Fitting a Nanobody to a Response Regulator

How does a binder cover a hydrophobic patch bordered by charges? This site on a response regulator presents leucine, valine and alanine along a helix, with acidic and basic side chains close by. A nanobody must bury the nonpolar surface while leaving the charged groups either water or a hydrogen-bond partner. All structures and binding effects here are predicted by a model, and none is an experimental finding.

Target sequence: MTHAQNHTILLAEDDRSAREVTALVLEAEGYHVITTSNGTRALNILLQDATIGLLVSDIHMPGGIDGIELAQRVQMNRQIRIMLISADPRGSFAYFPENVTFLSKPYDRRALLGAVGGLLHGALM

Starting nanobody: QLQLVESGGGLVQAGGSMRLSCAASGFTLDYYVGWHRQAPGKQRELVAKIIGDSTSYDDSVKGRFTISRDNTKNTVYLQMNSLKVEDTAVYYCAALPYRSDPFEGYWGQGTQVTVSS

Numbering runs sequentially along each chain and follows no antibody scheme. Target residues are always marked as such, and all others belong to the nanobody, whose binding loops are CDR1, CDR2 and CDR3. Each mutant is compared with its parent, the best design so far.

1. What happens with K49R/G105I, which lengthens a cation in CDR2 and adds a branched side chain in CDR3? Prediction: the mutant is inferior by the score, so the parent stays. Lys49 hydrogen-bonds to the backbone of target Glu27, while Gly105 grazes target Val21 and Leu24. The mutant cannot be placed reliably on the target. Arginine may misalign the hydrogen bond, or isoleucine may crowd the helix.

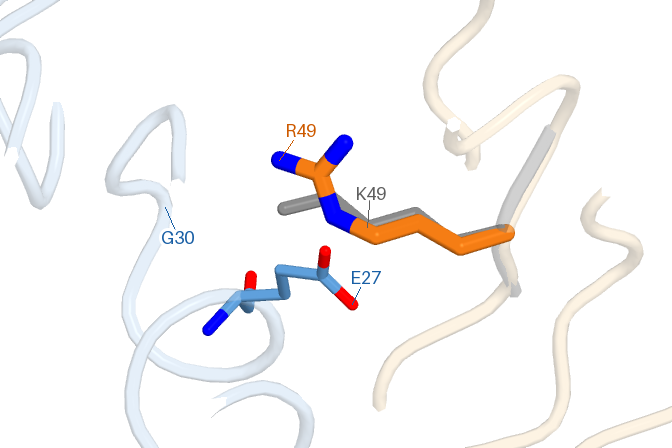
K49R overlaid on the parent's pose near target Glu27 and Gly30, with the old side chain gray, the new one orange and target residues blue. Here and below, any dashes link polar atoms that lie close in one sampled model; the text goes by what most predictions agree on, which may be fewer bonds.

2. Does D53G/Y98V, trimming side chains in CDR2 and CDR3, matter? Prediction: predicted affinity is about the same, and the parent is kept. Position 53 has no stable contact either way. Tyr98 bonds through its backbone to target Arg109, whereas Val98 only brushes it and Pro97 gains such a bond. His36 loses its hydrogen bond to target Glu27, and Phe103 leaves target Tyr107, so gains and losses may roughly cancel.

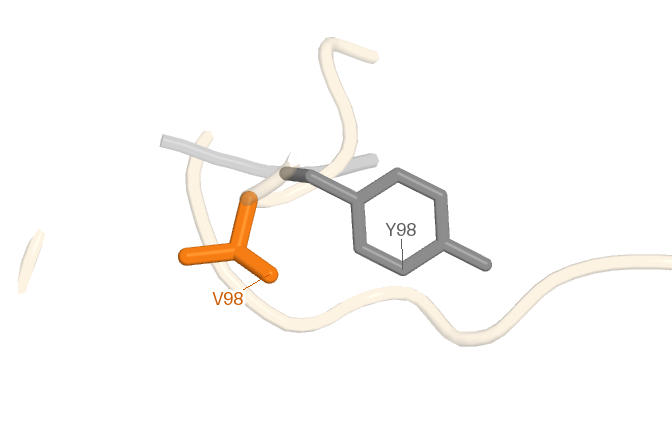
Y98V, with no target residue near enough to be drawn.

3. What does Y31Q, exchanging a CDR1 ring for an amide, do? Prediction: predicted affinity is lower, and the edit is dropped. Tyr31 only skims target Ala28, Glu29 and Arg109, and the mutant's placement is uncertain. Such light contacts do not explain the loss, though the ring might help shape its loop.

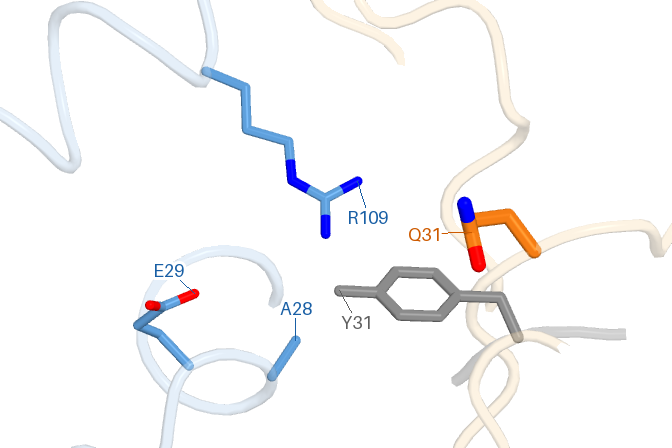
Y31Q beside target Ala28, Glu29 and Arg109.

4. How does CDR3 respond to R99D/D101Y/F103W? Prediction: the mutant is predicted to bind far worse and is discarded. In the parent, Phe103 lies against target Val21, Val25, Tyr107, Arg109 and Leu112. The Arg99 backbone bonds to target Arg109, which Asp101 touches lightly. No dependable complex emerges afterward. Larger rings could overfill this region, but the charge reversal at 99 could equally be responsible.

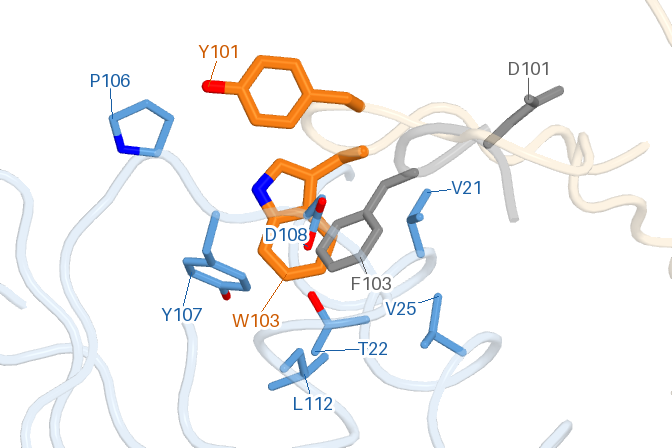
F103W and D101Y with target residues including Val21, Val25, Tyr107 and Asp108.

5. What follows when Y32K puts a positive charge in CDR1? Prediction: predicted affinity is much lower, so tyrosine remains. Tyr32 rests on target Leu24, Glu27 and Ala28, while the mutant has no well-defined binding position. Although lysine could in principle pair with the glutamate, its thin, charged chain probably makes a poor cover for the neighboring nonpolar surface.

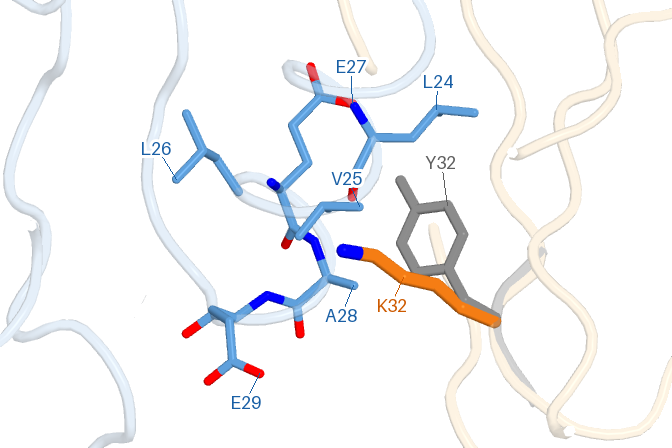
Y32K overlaid on the parent's pose, with target residues Leu24 through Glu29.

6. What about G105F, a single edit in CDR3? Prediction: this mutant is far inferior by the score and is set aside. Gly105 just reaches target Val21 and Leu24, and the model cannot settle where the mutant sits. Hydrophobic neighbors suit a ring only if there is room. Together with the earlier isoleucine mutant, this suggests a need for glycine's small size or backbone freedom.

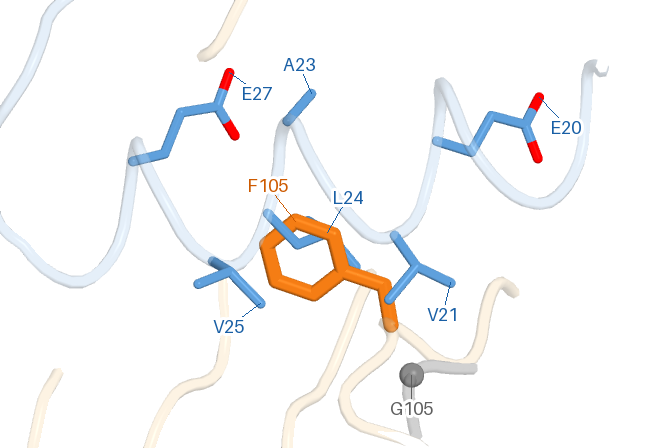
G105F overlaid on the parent's pose near target Glu20, Val21, Leu24 and Val25.

7. How does I51Y/L96M, reshaping hydrophobic residues in CDR2 and CDR3, fare? Prediction: it is predicted to bind worse, and neither edit is kept. Ile51 meets target Ala28, and Leu96 covers target Leu24 and Val25. The new contacts are uncertain. Tyrosine may be too bulky, or flexible methionine may fit less snugly than leucine.

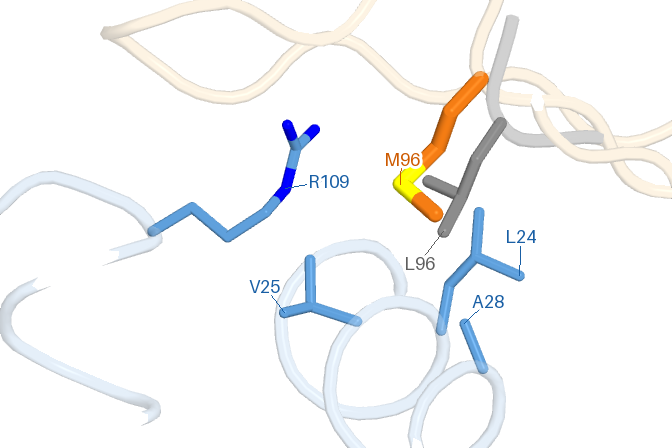
L96M near target Leu24, Val25, Ala28 and Arg109.

8. What comes of R99T, which makes a CDR3 side chain short and neutral? Prediction: predicted affinity is higher, and this mutant becomes the parent. Thr99 keeps the backbone hydrogen bond to target Arg109, and the backbones of Pro97, Ser100 and Asp101 now bond to that residue too. Phe103 gives up packing against target Val21, Val25 and Arg109. Threonine plausibly lets the loop settle around the target arginine, whose donor groups suit backbone carbonyls.

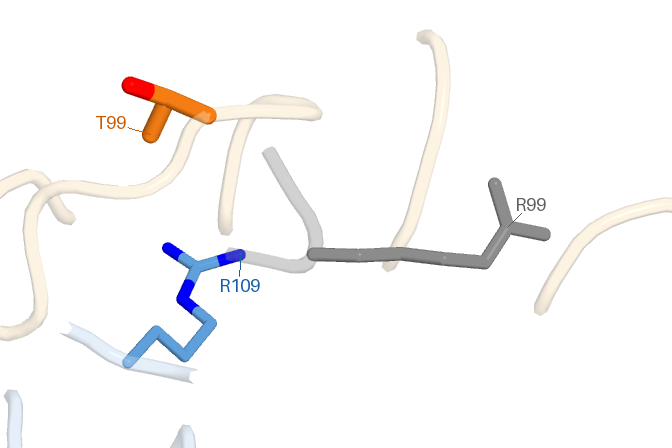
R99T beside target Arg109, with the earlier binder overlaid on the new pose.

9. Where does Y32W/A94V/L96I take the new parent? Prediction: it is predicted to bind much worse, so the edits are dropped. Tyr32 in CDR1 and Ala94 and Leu96 in CDR3 all converge on target Leu24. The mutant yields no trustworthy arrangement. Added bulk and altered branching may overcrowd this cluster, though no single edit can be blamed.

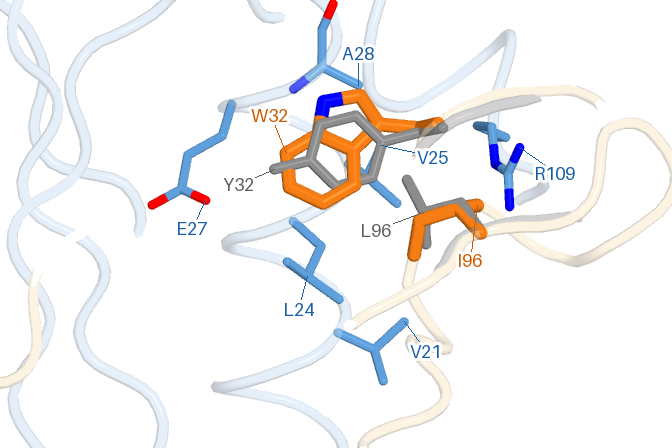
L96I and Y32W overlaid on the parent's pose near target Leu24, Val25 and Ala28.

10. What if Y32F/L96Q removes a hydroxyl from CDR1 and adds an amide to CDR3? Prediction: predicted affinity is far lower, and the parent stands. Tyr32 contacts target Leu24 and Ala28, and Leu96 contacts target Leu24 and Val25. Neither replacement can be located with confidence. Burying polar glutamine against hydrocarbon is a plausible cost, but this pair does not isolate it.

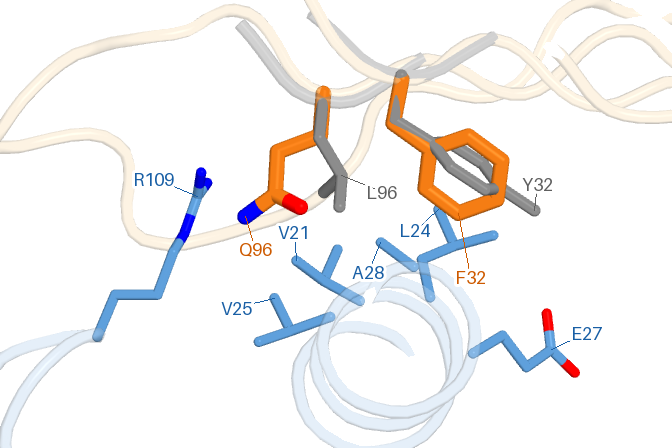
L96Q and Y32F overlaid on the parent's pose near target Leu24, Val25 and Ala28.

11. How much does Y106V, at the end of CDR3, change? Prediction: the mutant is far inferior by the score, and tyrosine is retained. Tyr106 makes only glancing contact with target Leu24, and the mutant's position is unresolved. The contacts do not account for so large an effect. The ring may instead support the loop.

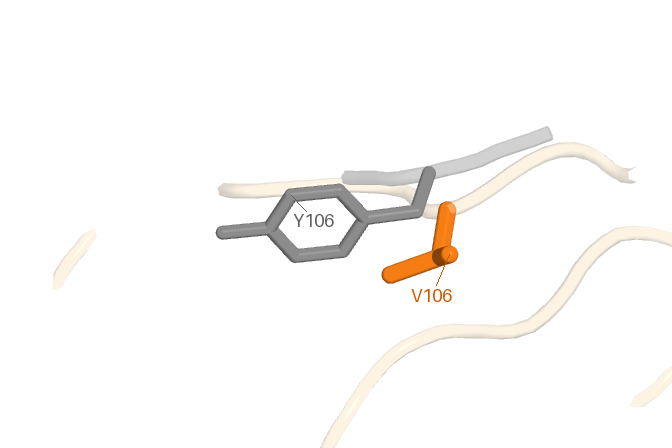
Y106V, with no target residue within drawing range.

12. What does S100Q/G105K do by placing longer polar side chains in CDR3? Prediction: it is predicted to bind far worse and is not carried forward. Ser100 shares a backbone-to-backbone hydrogen bond with target Arg109, and Gly105 brushes target Val21. No reliable complex is found for the mutant. The loss again fits a preference for glycine at 105, although glutamine may contribute.

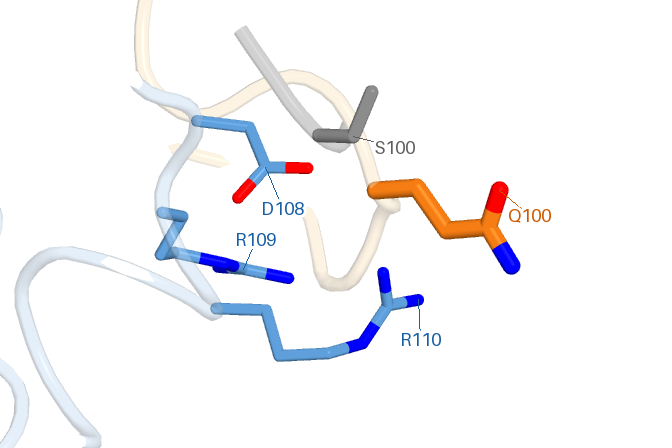
S100Q beside target Asp108, Arg109 and Arg110.

13. How does T99D, adding a negative charge to CDR3, compare? Prediction: predicted affinity is much lower, so threonine stays. Thr99 bonds to target Arg109 through its backbone, and the mutant is too uncertainly placed to show any salt bridge. Since threonine outperforms both arginine and aspartate, simple charge attraction cannot be the explanation. Loop shape may matter more.

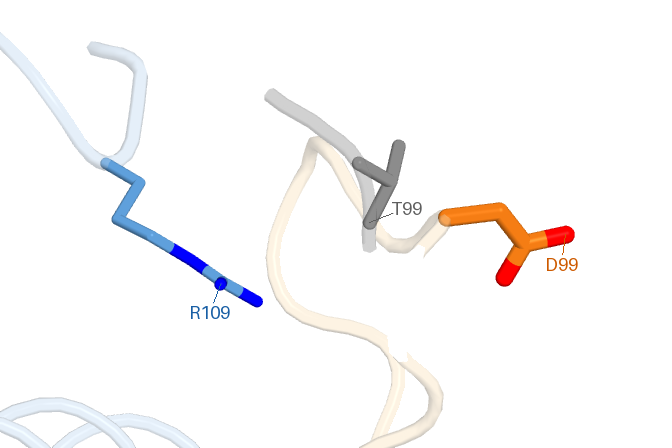
T99D beside target Arg109.

14. What results from I51V/S100N, in CDR2 and CDR3? Prediction: the mutant is superior by the score and takes over as parent. Val51 still rests on target Ala28. Asn100 preserves the backbone bond to target Arg109 and adds packing against target Asp108. Elsewhere, Tyr31 settles onto target Ala28 and Tyr32 hydrogen-bonds to target Glu27, while Trp107 loses its packing with target Glu20. An amide may suit the polar edge and valine may allow a closer approach, but their shares are unknown.

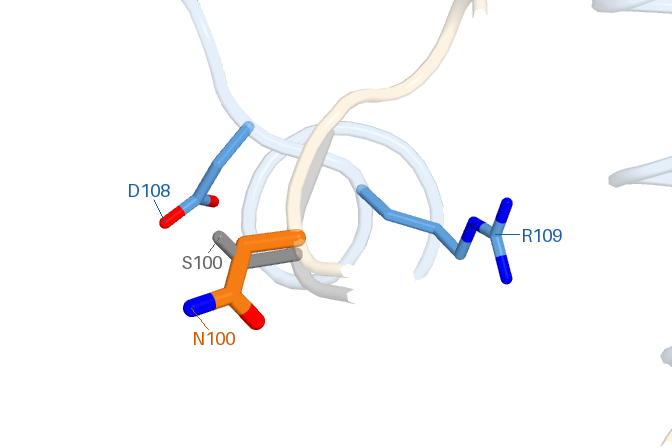
S100N beside target Asp108 and Arg109.

15. What is the effect of Y32R/T99Y/N100R, spanning CDR1 and CDR3? Prediction: it is predicted to bind much worse, leaving the parent in place. The edits replace Tyr32 on the target helix, Thr99, now only grazing target Arg109, and Asn100 against target Asp108. The new geometry is unclear. Arginine at 32 may share lysine's difficulty, and the larger CDR3 residues could also disturb the loop.

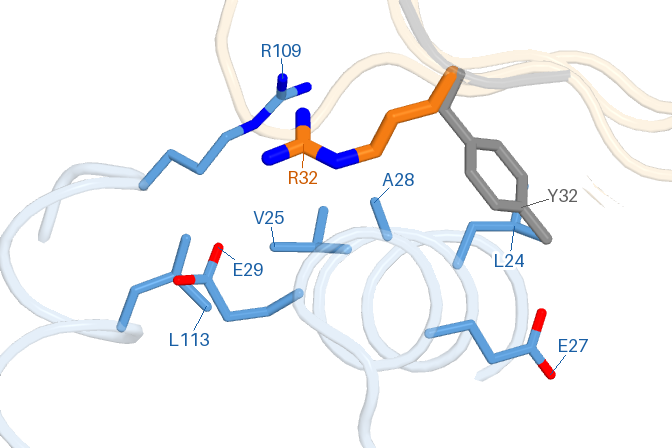
Y32R overlaid on the parent's pose near target Leu24, Glu27 and Ala28.

16. And Y31L/A94P/T99E, in the same two loops? Prediction: predicted affinity is far lower, and all three edits are discarded. In the parent, Tyr31 lies on target Ala28, Ala94 meets target Leu24, and Thr99 skims target Arg109. The mutant has no convincing placement. Losing the ring and making 99 acidic echo earlier unfavorable single edits, and proline may strain the backbone.

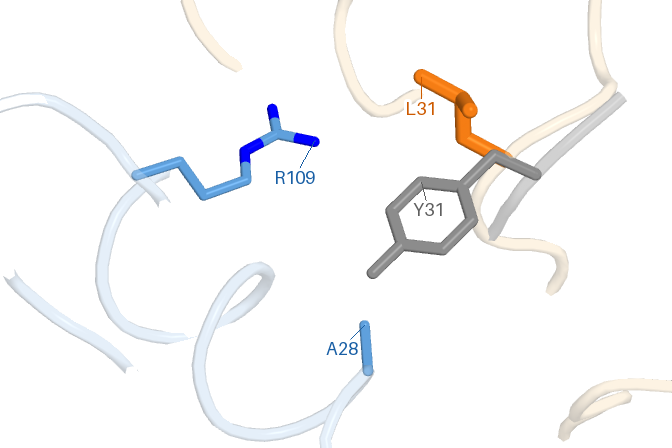
Y31L overlaid on the parent's pose near target Ala28 and Arg109.

17. What happens when Y32F/Y98K/E104R removes a CDR1 hydroxyl and makes CDR3 more positive? Prediction: the mutant is predicted to bind better and is adopted. Phe32 loses the hydrogen bond to target Glu27 but still covers target Leu24 and Ala28. Position 98 has no lasting contact before or after, and Arg104 keeps glutamate's backbone bond to target Arg109. In the framework, Leu46 gains packing with target Glu27, and Trp107 with target Glu20. Positive charge may complement the site's acids, though no edit is isolated. Phenylalanine's acceptance here points toward L96Q as the trouble in mutant 10.

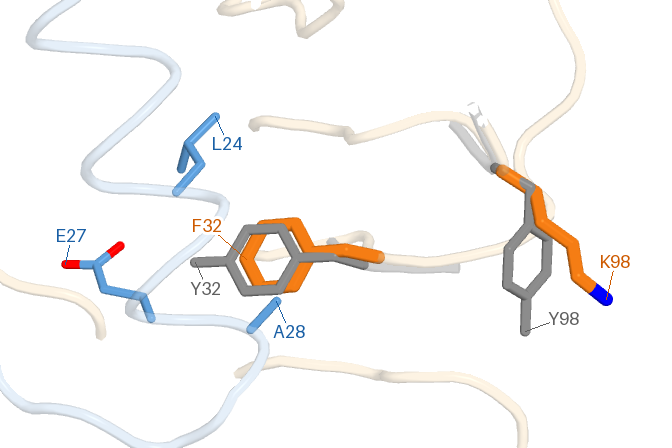
Y32F and Y98K with target Leu24, Glu27 and Ala28.

The best design overall carries Y32F/I51V/Y98K/R99T/S100N/E104R. It is predicted to bind far better than the start, and its interface is modelled with confidence.

Final nanobody: QLQLVESGGGLVQAGGSMRLSCAASGFTLDYFVGWHRQAPGKQRELVAKIVGDSTSYDDSVKGRFTISRDNTKNTVYLQMNSLKVEDTAVYYCAALPKTNDPFRGYWGQGTQVTVSS

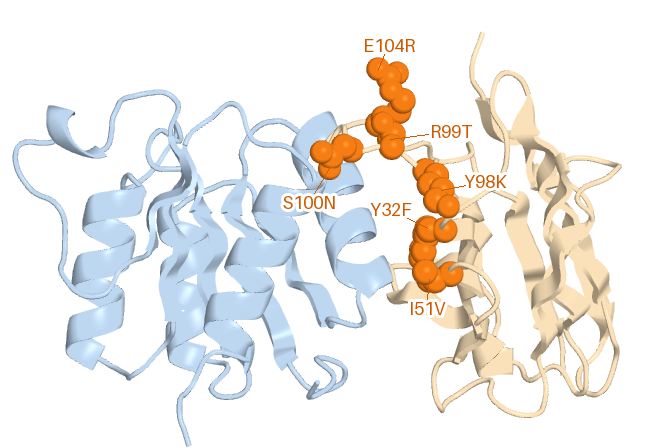
The whole final complex, with the target pale blue, the binder pale orange and side chains that differ from the start as orange spheres.

What, then, does this target want? Over target Leu24, Val25 and Ala28, the predictions favor a closely fitted nonpolar cover: tyrosine at 31, phenylalanine or tyrosine at 32, valine or isoleucine at 51, and the retained Ala94, Leu96 and Trp107. Beside that cover, His36 and Lys49 supply hydrogen bonds to target Glu27.

Around target Arg109, the predictions favor a CDR3 that bonds through its backbone at 97, 99, 100, 101 and 104, with small, neutral threonine at 99. Asn100 also hydrogen-bonds to target Asp108 and the backbone of target Arg110, while Pro102 and Phe103 lie against target Tyr107.

Single edits argue against glutamine at 31, lysine at 32, aspartate at 99, phenylalanine at 105 and valine at 106. Combined edits suggest, less firmly, avoiding other replacements for Gly105 and leaving Leu96 alone. In these predictions, light contact with the target does not mean that a residue is free to change.